# Side-chain swaps in a minibinder against a putative zinc-finger protein

The target was a putative zinc-finger domain-containing protein from Actinomycetes.

Target sequence: MISCSEAVDRLWAYLDASIGGAERQAVEEHLALCLRCCGELEFAVELRRFLAASGREEIPPDVLARLRTALEGLGP

Starting binder sequence: SRRGAMEQIEEWIREIKERSDLPEVEELERAVEVAKNGGGMELMEATRAALRLLHKAAPHLKPLVIAILILLQIIMKMKSQ

A model of the two together, with the target as the first chain:
Amino acid sequence: MISCSEAVDRLWAYLDASIGGAERQAVEEHLALCLRCCGELEFAVELRRFLAASGREEIPPDVLARLRTALEGLGP
Amino acid sequence: SRRGAMEQIEEWIREIKERSDLPEVEELERAVEVAKNGGGMELMEATRAALRLLHKAAPHLKPLVIAILILLQIIMKMKSQ
């Protein structure tokens, strides 16, 4: 069984359906037994919803440009 | 990189500290410092600290806190492989 740390590391991929098979099942098995990680999942869902609703229009263009630059540095 | 994104978050925290005395800024700073070498659990705690700051911050500072939240979420998503 995976640890709480391993489960939390995978929650966002779980929500995005970007993990599957045995890895997805391991996260689901942990969530069935761990109230803390269920709480973490609920928090992640609410945070994602909140940030989507906040929209980019509330962010000044210079901050948005710095955000975009940081995001480009995260991926290949 | 993750390091680059964390550095951007730290830079925004410094900008907020220059304009606010709220204890929530210091709480966020500490949580981000822990998260630099941590995993998803530490990043979630930093996210909670950022939300607490968002509720208290002056309207002109809220966009920076939202940007921090967005970067934290994306860093957490990148660890989910």
């Amino acid at each position: 069984m995976i640890s709480c740390s391993e489960a939390v590391d995978r929650l966002w991929a779980y929500l995005d359906a970007s993990i599957g098979g045995a890895e997805r099942q391991a996260v689901e098995e942990h969530l069935a037994l761990c109230l803390r990680c269920c709480g973490e999942l609920e928090f992640a869902v609410e945070l994602r919803r909140f940030l989507a609703a906040s929209g980019r229009e509330e962010i000044p263009p210079d901050v948005l440009a710095r955000l975009r630059t940081a995001l480009e540095g995260l991926g290949p | 990189s993750r390091r680059g994104a964390m550095e951007q978050i730290e830079e925004w925290i410094r900008e907020i500290k220059e304009r606010s005395d709220l204890p929530e800024v210091e709480e966020l700073e500490r949580a981000v410092e822990v998260a630099k070498n941590g995993g998803g659990m530490e990043l979630m705690e930093a996210t909670r600290a950022a939300l607490r700051l968002l509720h208290k911050a002056a309207p002109h500072l809220k966009p920076l806190v939202i940007a921090i939240l967005i970067l934290l979420q994306i860093i957490m998503k990148m660890k989910s492989q």

Nothing was measured in an assay; all structures and effects on binding are a model's predictions.

## Gly40→Asp/Met76→Phe

In the starting binder, the backbone of Gly40 hydrogen-bonded to target Asp9, and Met76 lay against target Trp12. With both swaps in place, predicted binding fell sharply. The mutant had no reliable bound structure, and the start remained the running best. A new carboxylate may have been repelled by Asp9, or a rigid ring may have crowded Trp12.

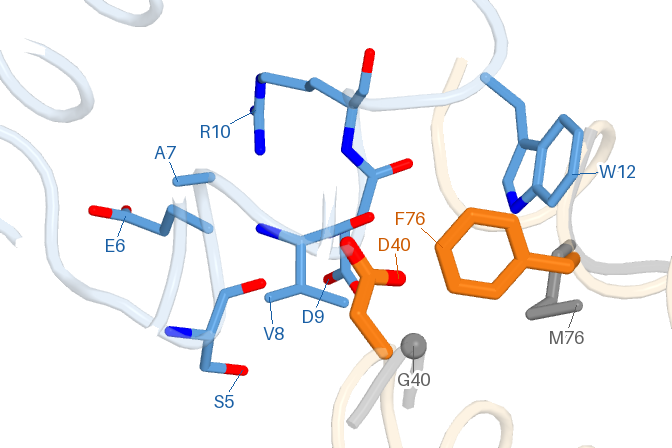
Gly40→Asp/Met76→Phe overlaid on the earlier pose near target Asp9 and Trp12, with old side chains gray, new ones orange and target residues blue. Throughout, dashed lines are the polar contacts of just the one model drawn; only those that persist from model to model count as bonds in the text.

## Lys77→Tyr

Binder Lys77 rested on target Trp12 and formed a salt bridge with target Asp16. Binding after this swap was predicted to weaken, so lysine stayed. The mutant could not be placed with confidence, but tyrosine lacks both the charge and the flexibility of lysine, and either may have mattered.

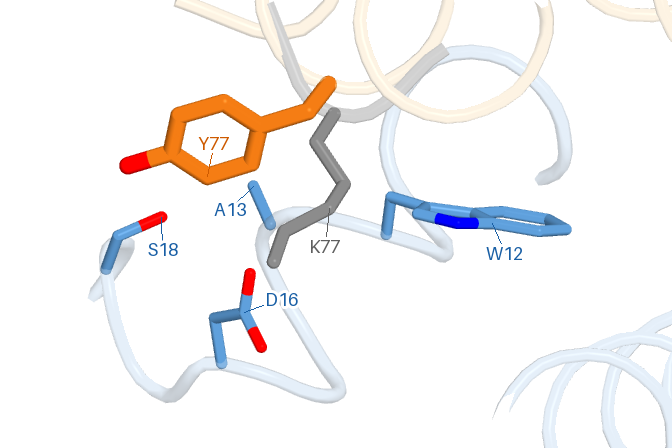
Lys77→Tyr beside target Trp12 and Asp16.

## Thr47→Ala

Thr47, in the binder's third helix, touched target Phe43 and Leu47. Carrying alanine there, the binder was expected to attach more firmly, and this mutant became the running best. Ala47 kept only the Phe43 contact, so added packing did not explain the gain. Alanine favors helices more than threonine does, and removing a hydroxyl from a nonpolar patch may also have helped.

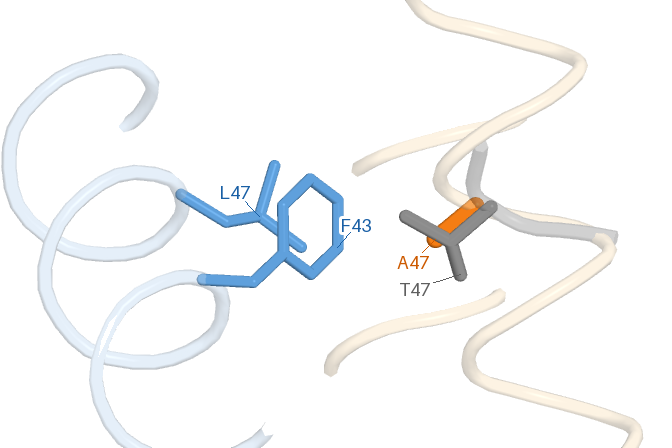
Thr47→Ala with target Phe43 and Leu47.

## Gln8→Lys

Gln8, in the binder's first helix, sat against target Ala70. Computed affinity after the swap was essentially unchanged, and glutamine was retained. Lys8 still touched Ala70, which gained a contact with binder Trp12 and lost one with binder Leu71. The salt bridge from binder Glu11 to target Arg66 also disappeared, suggesting that it was dispensable.

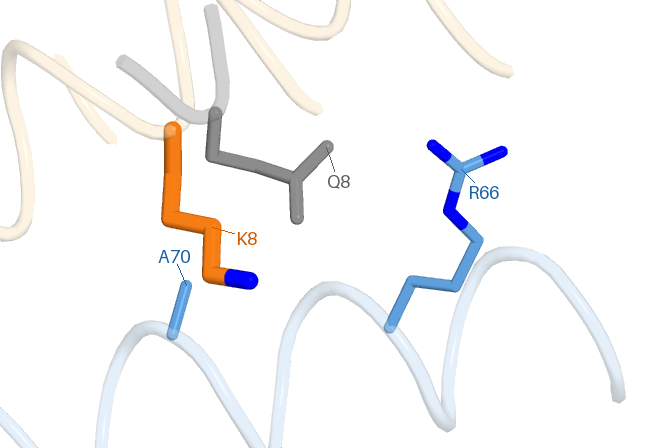
Gln8→Lys near target Arg66 and Ala70.

## Leu54→Tyr/Lys79→Ile

Binder Leu54 leaned on target Phe50, and binder Lys79 on target Asp9. Here is what the pair did: it raised predicted affinity substantially, and both swaps entered the running best.

Each new residue kept its predecessor's partner. Binder Leu69 also reached Phe50, while binder Met44 lost touch with target Glu40. An aromatic ring may have suited Phe50 better than leucine did, but neither swap was tried alone, so the gain belongs to the pair.

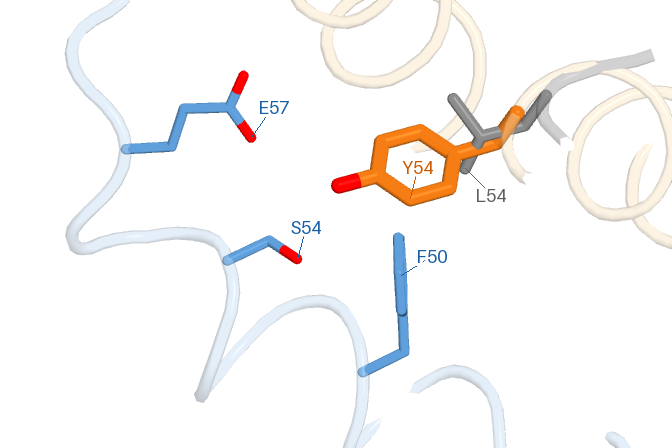
Leu54→Tyr with target Phe50, Ser54 and Glu57.

## Ile70→Thr

Ile70, in the binder's fourth helix, contacted target Leu51 and Leu67. For the threonine mutant, modelled binding persisted about unchanged, and the running best stood. Thr70 held only Leu67, while binder Ile66 picked up target Ser54, perhaps offsetting the lost packing.

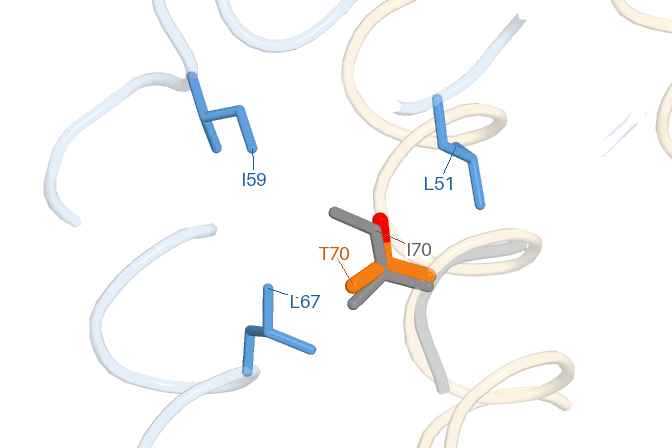
Ile70→Thr among target Leu51, Ile59 and Leu67.

## Leu51→Met

The binder's Leu51 nestled against target Phe43 and Phe50. With methionine in place, predicted binding stayed roughly level, and the swap was set aside. Met51 touched the same rings, so either nonpolar side chain seemed able to fill this space.

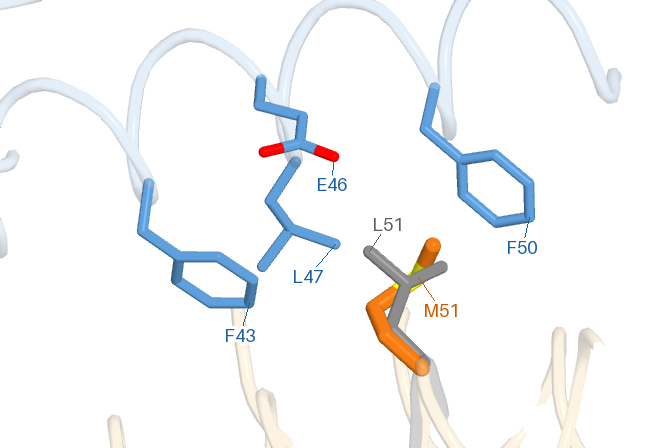
Leu51→Met beside target Phe43 and Phe50.

## Lys62→Gln

Binder Lys62 only grazed target Glu57. Binding after the swap appeared unchanged in the prediction, and lysine was kept. Gln62 made no lasting contact with the target. The opposite charges had probably been too loosely paired to contribute much.

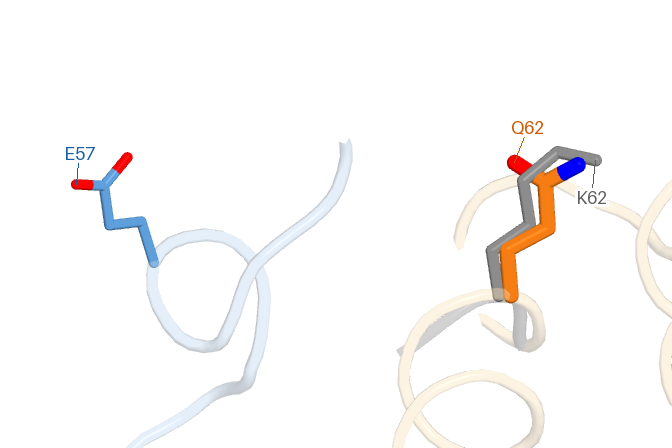
Lys62→Gln and target Glu57.

## Met78→Lys/Ile79→His

Binder Met78 lay on target Leu74, and binder Ile79 against target Asp9. Carrying both swaps, the binder was predicted to attach more firmly, making this mutant the running best.

Lys78 preserved the Leu74 contact and added hydrogen bonds to the backbone of target Gly75 and Pro76. His79 both touched and hydrogen-bonded to Asp9, although binder Ser80 let go of target Trp12. The pair plausibly helped by adding polar bonds while keeping its own packing: lysine's long hydrocarbon stem can stand in for methionine, leaving its tip free to bond.

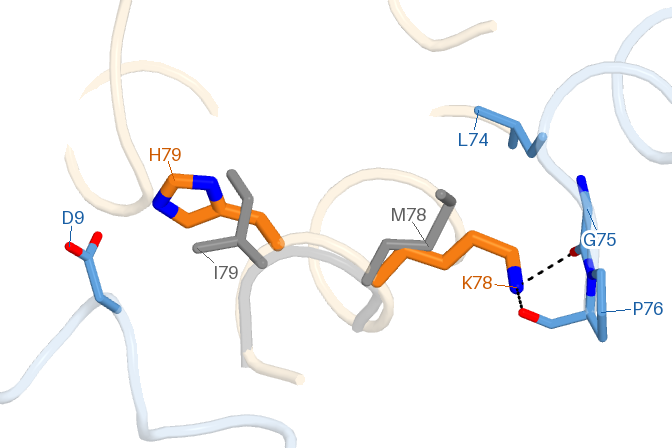
Met78→Lys/Ile79→His with target Asp9, Leu74, Gly75 and Pro76.

## Ser1→Val/Arg2→Val

Binder Ser1 shared a backbone-to-backbone hydrogen bond with target Gly73, and binder Arg2 brushed target Leu74. Predicted affinity after these swaps was reduced, and neither was kept. Val2 settled against Leu74, but Val1 had no stable partner, and binder Lys78 lost its bond to target Gly75. The new nonpolar contact apparently could not repay the lost hydrogen bonds.

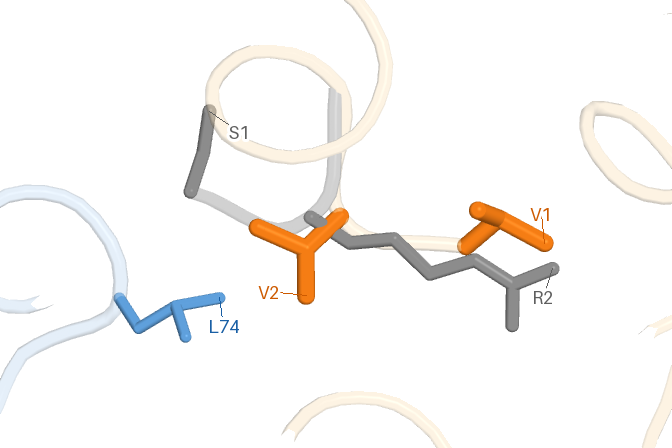
Ser1→Val/Arg2→Val near target Leu74, with the old binder overlaid on the new pose.

## Arg48→Lys/Leu69→His

Binder Arg48 engaged the target through a salt bridge to Glu40, a hydrogen bond to the Gly39 backbone and contact with Phe43. Binder Leu69 skimmed target Leu47, Phe50 and Leu51. What these swaps did was lower computed affinity steeply, leaving the running best as it was.

No trustworthy bound arrangement emerged. Lysine may have failed to reproduce arginine's bonds, or polar histidine may have been a poor match for the oily patch.

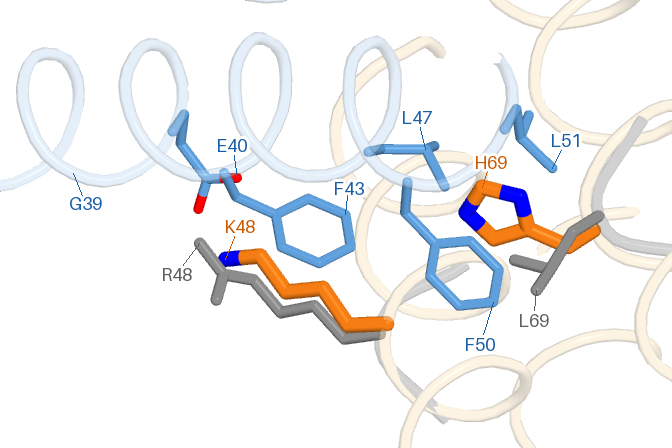
Arg48→Lys/Leu69→His overlaid on the earlier pose, with target Glu40, Phe43, Leu47 and Phe50.

## Leu51→Met/His79→Leu

Binder Leu51 contacted target Phe43 and Phe50, while binder His79 hydrogen-bonded to target Asp9. For this mutant, predicted binding held about steady, and neither swap was adopted.

Met51 kept both rings, and Leu79 touched Asp9 without a hydrogen bond. Binder Ser80 lost its bond to the Asp9 backbone, while binder Met44 gained target Glu40 and Ala44. Since Leu51→Met alone had been neutral, the histidine's hydrogen bond appeared to be optional.

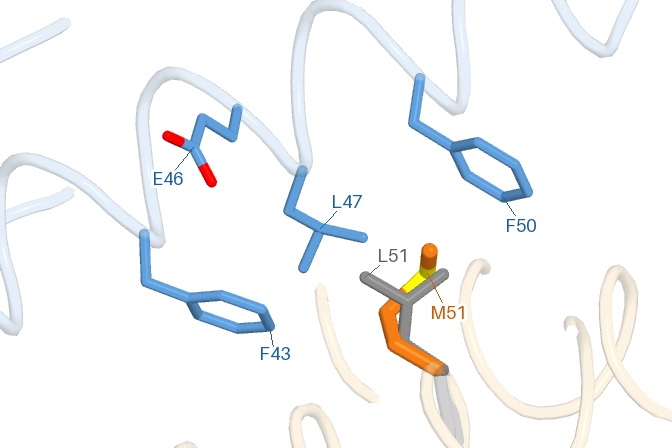
Leu51→Met among target Phe43, Glu46, Leu47 and Phe50.

## Gln8→Asp

Binder Gln8 still rested on target Ala70. With aspartate in place, modelled binding stayed near the same level, so the running best did not change. Asp8 kept that contact, though binder Trp12 and Leu64 both lost target Val63. Neutral, positive and negative residues had now fared alike here, suggesting that charge mattered little.

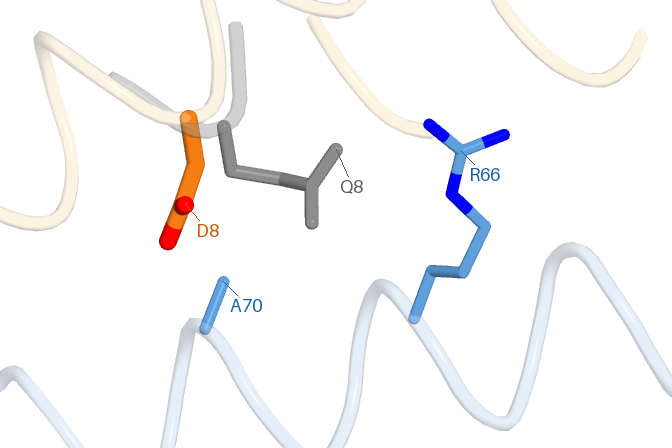
Gln8→Asp near target Arg66 and Ala70.

## Glu45→Gln/Arg48→Lys

Binder Glu45 sat close to the like charge of target Glu40, the salt-bridge partner of binder Arg48. Binding after both swaps was computed to be much the same, and they were not carried forward.

Gln45 made only faint contact with Glu40. Lys48 retained the salt bridge and the contact with target Phe43, but not the bond to target Gly39. This tolerance pointed to Leu69→His as the likelier cause of the earlier drop, although relief of charge repulsion could have masked a cost of lysine here.

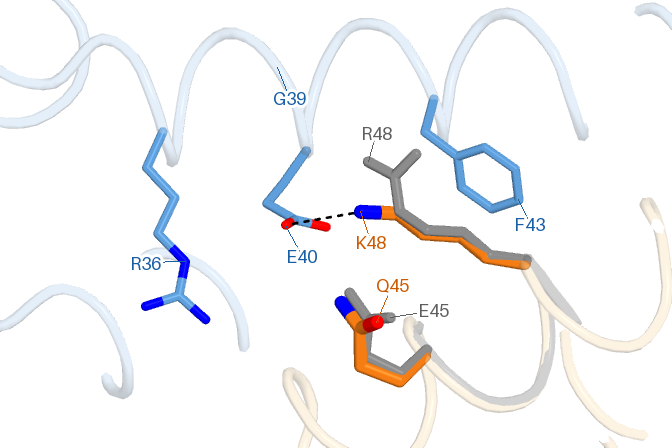
Glu45→Gln/Arg48→Lys with target Gly39, Glu40 and Phe43.

## Met44→Gly/Leu71→Met

Binder Met44 pressed against target Phe43, and binder Leu71 against the target's Leu67, Ala70 and Leu71. Carrying these swaps, the binder was expected to attach less firmly, so both were dropped.

Gly44 scarcely reached Phe43, and Met71 lost Leu67. Binder Leu51 also left Phe43, and binder Arg48 lost its bond to target Gly39. Glycine may have opened a gap and loosened the third helix, but the thinner packing at position 71 could have contributed too.

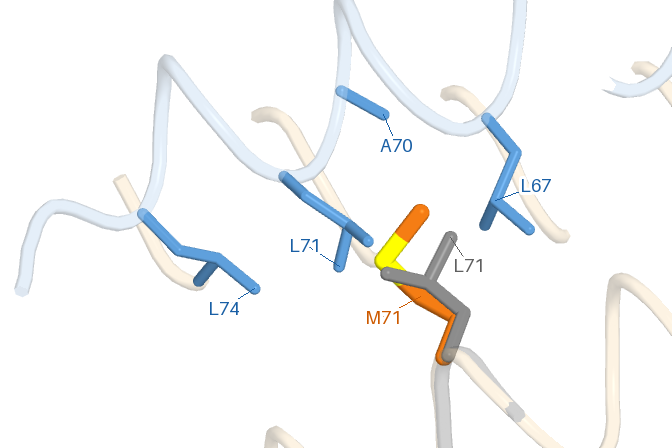
Leu71→Met facing target Leu67, Ala70, Leu71 and Leu74.

## Glu15→Lys/Tyr54→Trp

Binder Glu15 formed a salt bridge with target Arg66, and binder Tyr54 lay against target Phe50. Predicted affinity after the swaps was about unchanged, and the running best stood. Lys15 had no consistent target contact, Trp54 stayed on Phe50, and binder Leu69 gained target Leu51. Either the salt bridge counted for little or the altered packing made up for it.

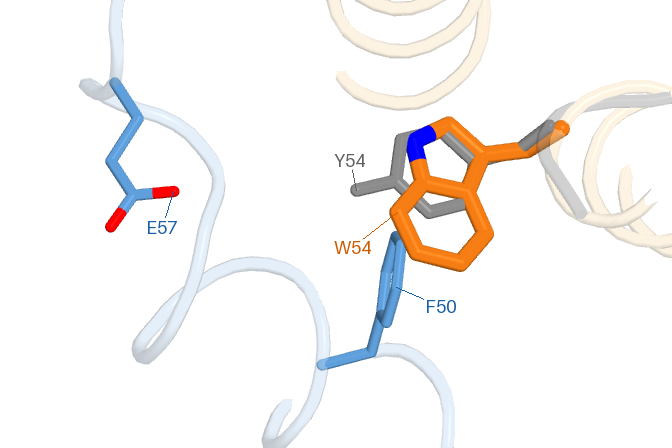
Tyr54→Trp with target Phe50 and Glu57.

## The overall best and what the predictions favor

The best design carried Thr47→Ala/Leu54→Tyr/Met78→Lys/Lys79→His. It was predicted to bind far better than the start, with a confidently modelled interface.

Final binder sequence: SRRGAMEQIEEWIREIKERSDLPEVEELERAVEVAKNGGGMELMEAARAALRLYHKAAPHLKPLVIAILILLQIIMKKHSQ

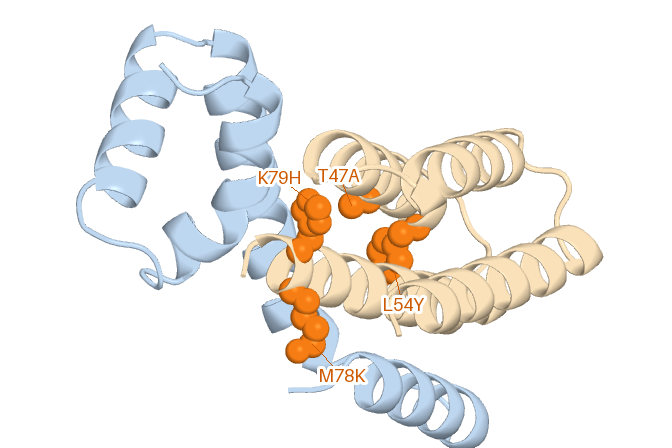
The final complex, with the target pale blue, the binder pale orange and side chains that differ from the start as orange spheres.

The predictions favor a binder whose third helix covers target Phe43 and Phe50 with largely nonpolar side chains: methionine at 44, a small alanine at 47, leucine or methionine at 51, and probably an aromatic ring at 54. A positive residue at binder position 48 pairs with target Glu40.

On the fourth helix, they favor leucine at 71 against target Leu67, methionine at 76 and lysine at 77 against target Trp12, and lysine at 78 reaching the backbone of the target's tail. Binder position 79 accepts histidine or leucine, while positions 8, 62 and 70 also allow some latitude.

The predictions argue against tyrosine at binder position 77. They also disfavor three pairs of binder swaps: aspartate at 40 with phenylalanine at 76, valines at 1 and 2, and glycine at 44 with methionine at 71. Histidine at 69 is probably best avoided too, even though leucine there touched the target only lightly.